The target is DNA polymerase III PolC-type from Bacillota, possibly a single domain of it: MKKQLQTSRRQYKGESIIDFPNTYVVVDIETNGLSADSCEIIEIAAIRYTDGIKVDSFSTLIKPSRKIDFFITNLTGTTDSMVADAPQIEDAIWAFYSYAGSDILVGYNVNFDVNFLYDNLMGCYGIPLTNSFVDVLRIARRVLRHLPNHKQTTVASHYGISIAGAHRAEADCEICNACYRYLQEDICRSGSSLAAFKQKMK

The starting design is an 85-residue, four-helix minibinder: MTKEQELAELAHELAKEAKRLAKEYIKKLGKKVSFYERDLIFMKFFVEILKELKKEGKLTVEEVEFTADEIFGSKVEDALAEALK

The site centres on a target loop carrying Leu34, Ser35, Ala36 and Asp37. It also includes target Asn109, Asn111 and Phe112, and the target's basic Arg9, Arg10, Arg141, Arg142 and Lys151. All structures and binding changes here are computed, not measured.

Each round alters the parent sequence, the best design so far. Residues belong to the binder unless assigned to the target.

## Round 1

In helix 3, Glu62 pairs with target Arg142, and Glu70 with target Arg10 and Asn111. What does Glu62Met/Glu70Pro do?

Prediction: Predicted affinity is much lower, and no reliable pose emerges. Losing two salt bridges and putting proline inside a helix may both contribute.

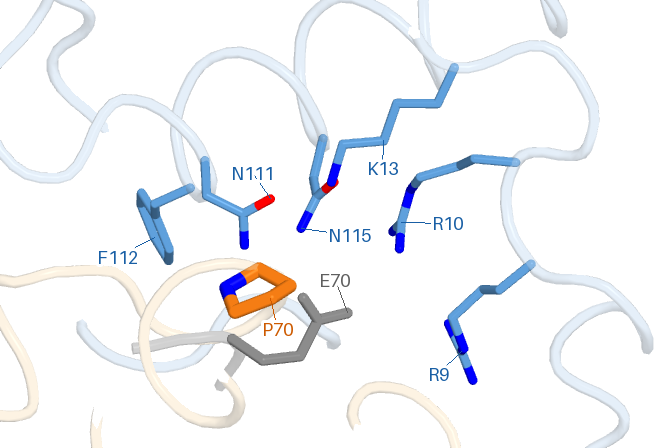
Glu70Pro on the parent's pose near target Arg10 and Asn111, with the old side chain gray, the new one orange and target residues blue. Dashes in these pictures mark polar contacts in a single prediction; the text follows the consensus of the predictions, so the two can differ.

## Round 2

Phe42 in helix 2 rests against target Ser35, while Glu77 in helix 4 engages target Arg141, His150 and Lys151. How does Phe42Asp/Glu77Phe fare?

Prediction: Predicted affinity decreases. The binder shifts, Asp42 finds no lasting partner, and Phe77 only grazes target Arg141. Phenylalanine cannot reproduce glutamate's salt bridge or its hydrogen bond to the target backbone, which may explain part of the loss.

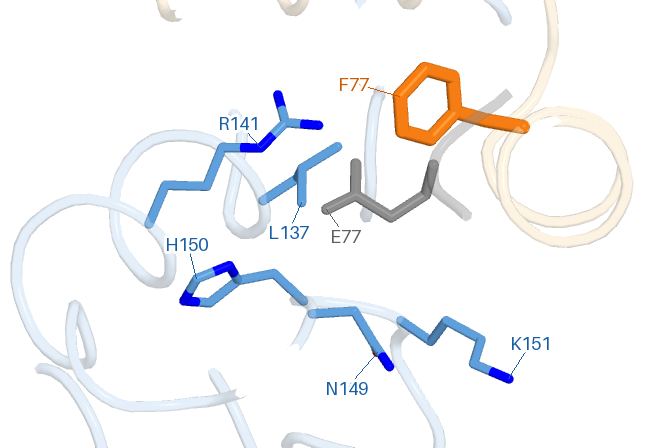
Glu77Phe near target Arg141, His150 and Lys151.

## Round 3

Asp39 in helix 2 hydrogen-bonds to the backbone of target Leu34, and Ala81 in helix 4 touches target Asn149. What follows from Asp39Pro/Ala81Arg?

Prediction: The pair is predicted to be very damaging, leaving the binder's placement uncertain. Proline removes a hydrogen-bonding side chain and probably distorts helix 2, though arginine's bulk could also matter.

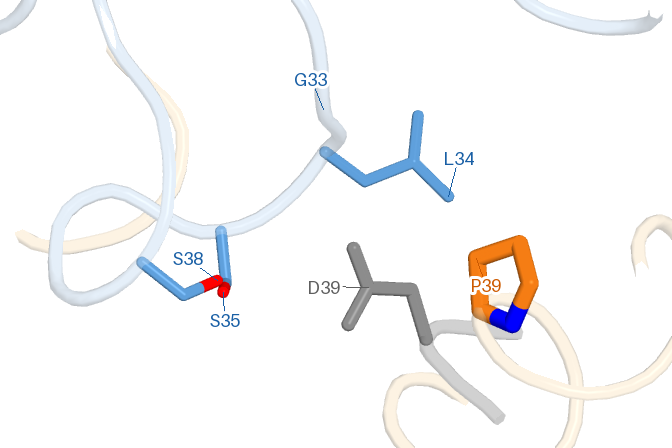
Asp39Pro on the parent's pose, near target Leu34 and Ser35.

## Round 4

Phe35 in helix 2 brushes target Ser38 and Arg66, and the backbone of loop residue Gly73 hydrogen-bonds to target Asn109. What is the effect of Phe35Lys/Gly73Val?

Prediction: The predicted effect is strongly negative, with no dependable pose. Branched valine may not fit the loop, and lysine may repel target Arg66.

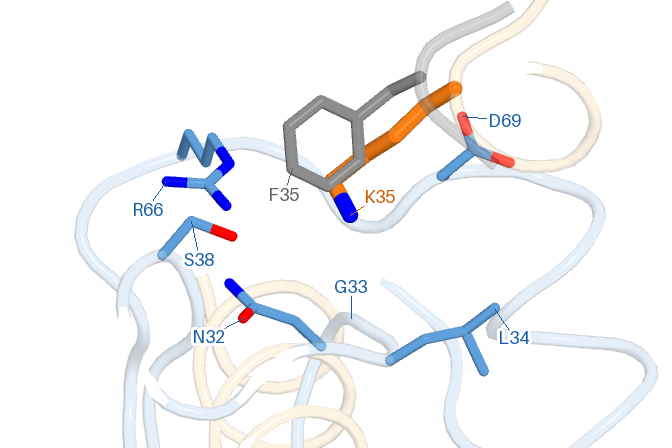
Phe35Lys on the parent's pose, near target Ser38 and Arg66.

## Round 5

Gly73 meets target Asn109, and Glu77 forms a salt bridge with target Arg141. How does Gly73Tyr/Glu77Ser compare?

Prediction: Predicted affinity decreases sharply, and no clear complex results. Tyrosine could crowd the loop, while serine lacks glutamate's reach and charge.

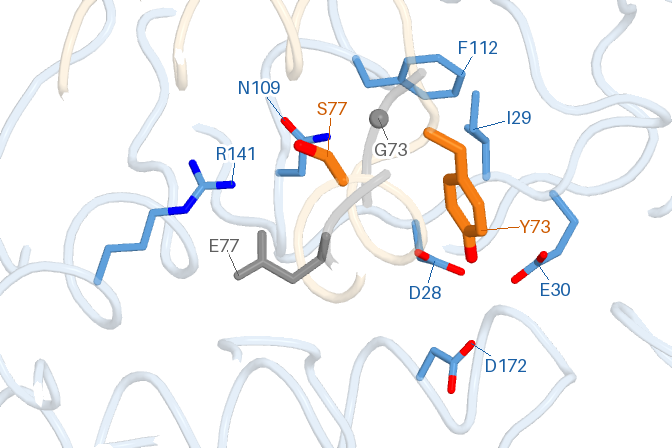
Gly73Tyr/Glu77Ser on the parent's pose, near target Asn109, Phe112 and Arg141.

## Round 6

Glu77 and Asp78 form salt bridges with target Arg141 and Lys151, respectively. What happens with Glu77Tyr/Asp78Pro?

Prediction: Predicted affinity is lower. In a shifted pose, Tyr77 has no persistent contact, and Pro78 merely leans on target Lys151. Removing two acids opposite a basic patch is a plausible cause.

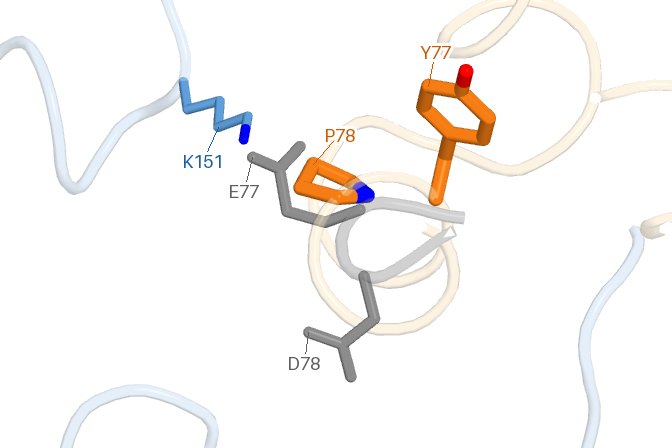
Glu77Tyr/Asp78Pro beside target Lys151, with the parent laid onto the new pose.

## Round 7

Asp69 in helix 3 pairs with target Arg141 and, like Gly73, contacts target Asn109. What does Asp69Tyr/Gly73Val do?

Prediction: These substitutions are predicted to be highly damaging, and the binder cannot be placed reliably. Lost charge and added bulk around target Asn109 may be responsible.

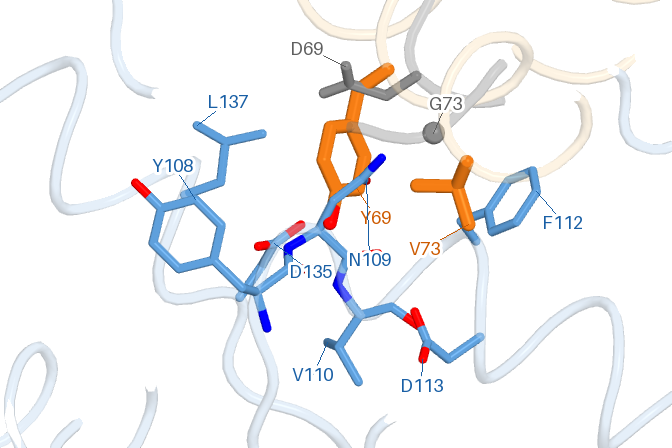
Asp69Tyr/Gly73Val on the parent's pose, near target Asn109 and Phe112.

## Round 8

Glu4 in helix 1 has no regular target partner, whereas Asp39 bonds to target Leu34. How does Glu4Pro/Asp39Pro fare?

Prediction: Predicted affinity is far lower, with the pose unresolved. Pro39 is again a suspect, although neither round containing it tests it alone.

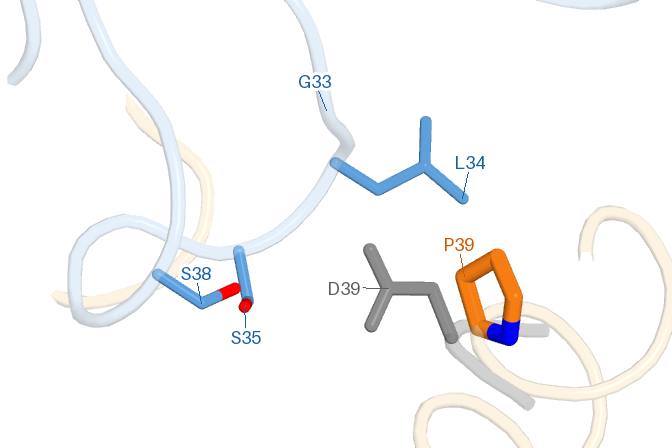
Asp39Pro on the parent's pose, beside target Gly33, Leu34 and Ser35.

## Round 9

Leu40 in helix 2 lies against target Leu34, and Asp69 pairs with target Arg141. What follows from Leu40Tyr/Asp69Ile?

Prediction: Predicted affinity decreases greatly, and no trustworthy pose remains. Tyrosine may overfill a leucine-to-leucine contact, and isoleucine cannot form a salt bridge.

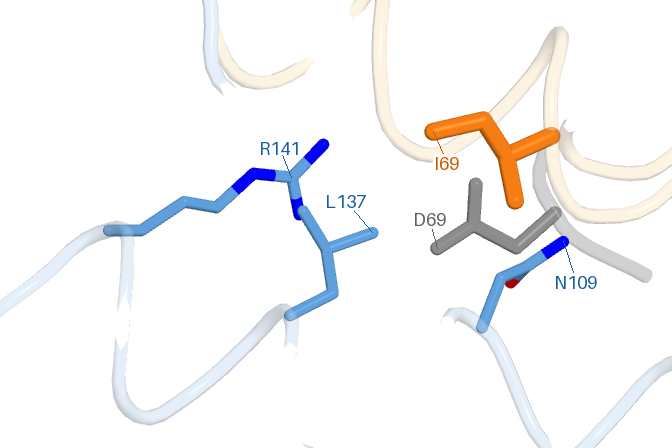
Asp69Ile near target Asn109, Leu137 and Arg141.

## Round 10

Ile71, ending helix 3, shares a backbone hydrogen bond with target Ala36, and Glu77 faces target Arg141 and Lys151. What is the effect of Ile71Met/Glu77Lys?

Prediction: The predicted effect is severely negative, and the pose is uncertain. Methionine could keep a backbone bond, so charge repulsion at Lys77 seems the likelier cause.

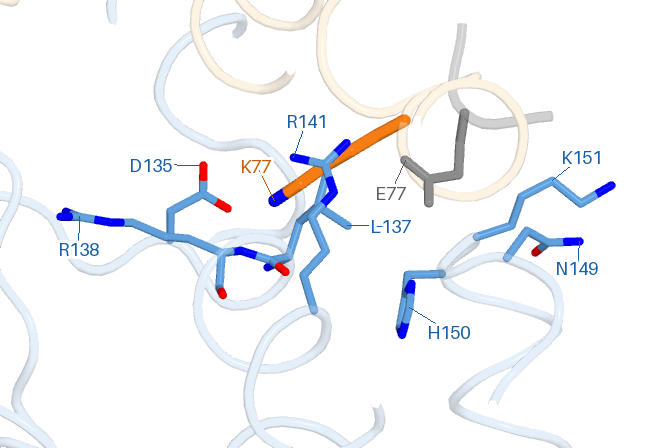
Glu77Lys on the parent's pose, near target Arg141 and Lys151.

## Round 11

Asp39 and Ile71 hydrogen-bond to the backbone at target Leu34 and Ala36, respectively. How does Asp39Glu/Ile71Phe compare?

Prediction: The pair is predicted to be tolerated, leaving things about level, and is not kept. Glu39 adds hydrogen bonds to target Ser35 and Ser38. Phe71 retains the backbone bond and touches target Ser35 and Asp37. The contacts do not explain the lack of gain.

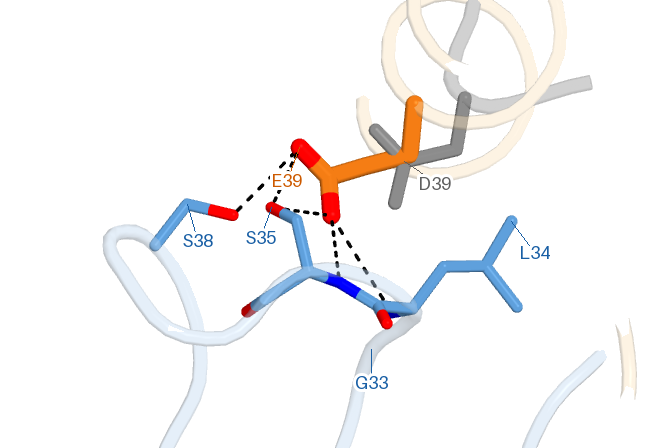
Asp39Glu near target Leu34, Ser35 and Ser38.

## Round 12

Asp39 bonds to target Leu34, and Gly73 to target Asn109. What happens with Asp39Glu/Gly73Ser?

Prediction: Predicted affinity increases, and both substitutions enter the parent sequence. The longer Glu39 again reaches target Ser35 and Ser38, while Ser73 settles against target Phe112, although Glu62 and Glu77 lose salt bridges. Serine may be small enough to fit where valine and tyrosine are not. Glu39 also appears in the unchanged outcome of round 11, so it cannot take sole credit.

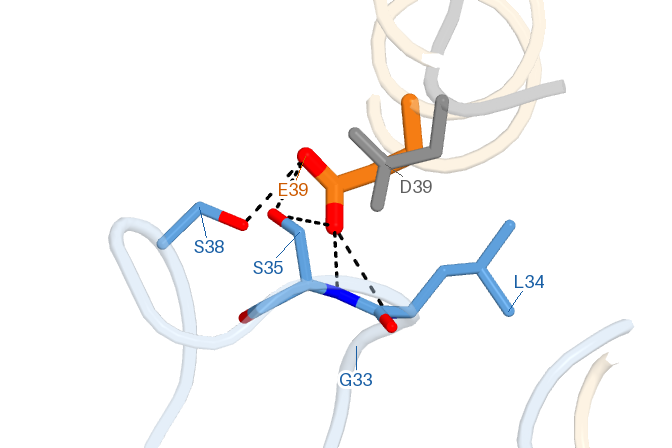
Asp39Glu beside target Gly33, Leu34, Ser35 and Ser38.

## Round 13

Phe42 touches target Ser35. Lys75, near the start of helix 4, now forms salt bridges with target Asp28, Glu30 and Asp172. What does Phe42Tyr/Lys75Pro do?

Prediction: The pair is predicted to be advantageous and is carried forward. Tyr42 keeps the ring contact and adds a hydrogen bond to target Asp37. Pro75 trades the salt bridges for contact with target Leu34, to which Ser73 now hydrogen-bonds. Proline is easily accommodated in a helix's first turn and may steady the neighbouring loop.

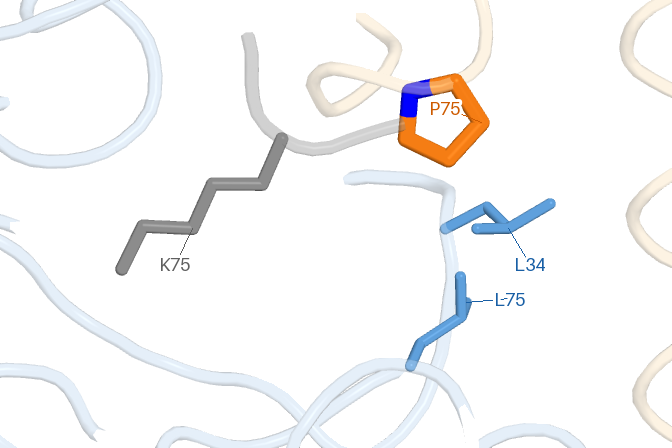
Lys75Pro near target Leu34 and Leu75, with the parent laid onto the new pose.

## Round 14

Thr67 in helix 3 makes no lasting target contact, and Ser74, opening helix 4, skims target Asn109. How does Thr67Ser/Ser74Gly fare?

Prediction: Predicted affinity is higher, and this becomes the parent sequence. Neither new residue consistently touches the target, so contacts do not explain the gain.

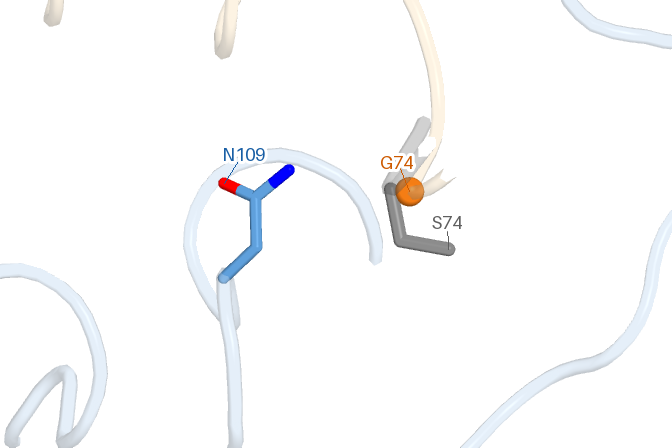
Ser74Gly near target Asn109.

## Round 15

Phe35 now rests on target Gly33, Ser38 and Arg66, and Glu77 again pairs with target Arg141. What follows from Phe35Leu/Glu77Arg?

Prediction: Predicted affinity is much lower, with no credible pose. As in round 10, a positive residue 77 probably repels the basic patch, and losing the ring at 35 may add to the cost.

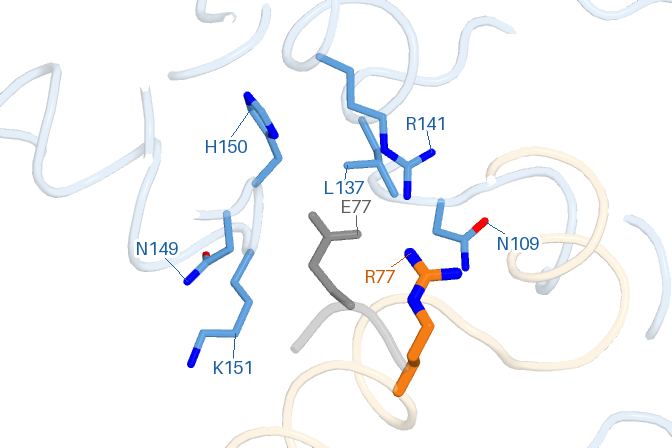
Glu77Arg on the parent's pose, near target Arg141, His150 and Lys151.

## Round 16

In helix 1, Glu4 lightly touches target Ser16 and Arg138, and His12 lies against target Arg9. What is the effect of Glu4Arg/His12Arg?

Prediction: The predicted effect is negative. Arg4 sits near target Arg138, Arg12 approaches target Arg10, and Glu9 loses its bonds to target Arg9. Repulsion between like charges is the likely reason.

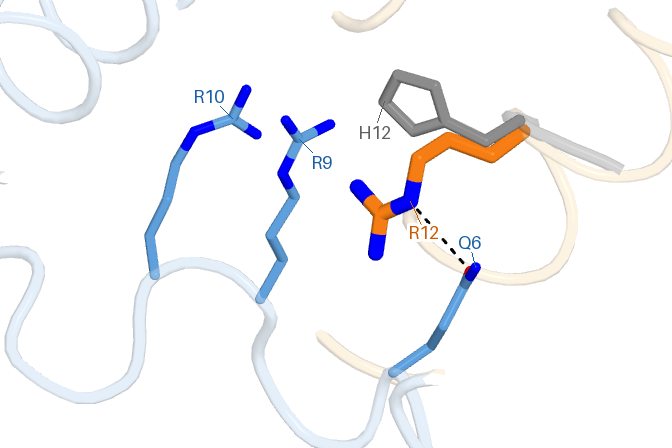
His12Arg near target Gln6, Arg9 and Arg10.

## What the target favors

The best design comes from round 14 and carries Asp39Glu/Phe42Tyr/Thr67Ser/Gly73Ser/Ser74Gly/Lys75Pro, with predicted affinity far higher than at the start: MTKEQELAELAHELAKEAKRLAKEYIKKLGKKVSFYERELIYMKFFVEILKELKKEGKLTVEEVEFSADEIFSGPVEDALAEALK

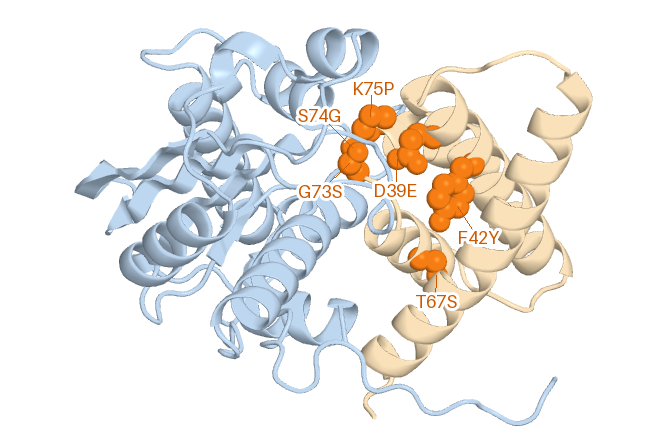
The final complex, with the target pale blue, the binder pale orange and substituted side chains as orange spheres.

Substitutions come in pairs throughout, so preferences at single positions are inferences. The predictions favor nonpolar side chains around target Leu34, supplied by Tyr36, Leu40, Phe72 and Pro75. Along the same target loop they favor hydrogen-bonding groups such as Glu39 and Tyr42, with small residues nearby at 73 and 74.

They also favor acids facing the target's basic residues: Glu9 at target Arg9, Glu70 at target Arg10, Glu62 at target Arg142, and Asp78 at target Lys151. Glu65, Asp69 and Glu77 gather around target Arg141, and every variant replacing Glu77 has lower predicted affinity.

The predictions disfavor added positive charge opposite these patches, bulky or branched residues at 73, and proline at helical positions 39, 70 and 78.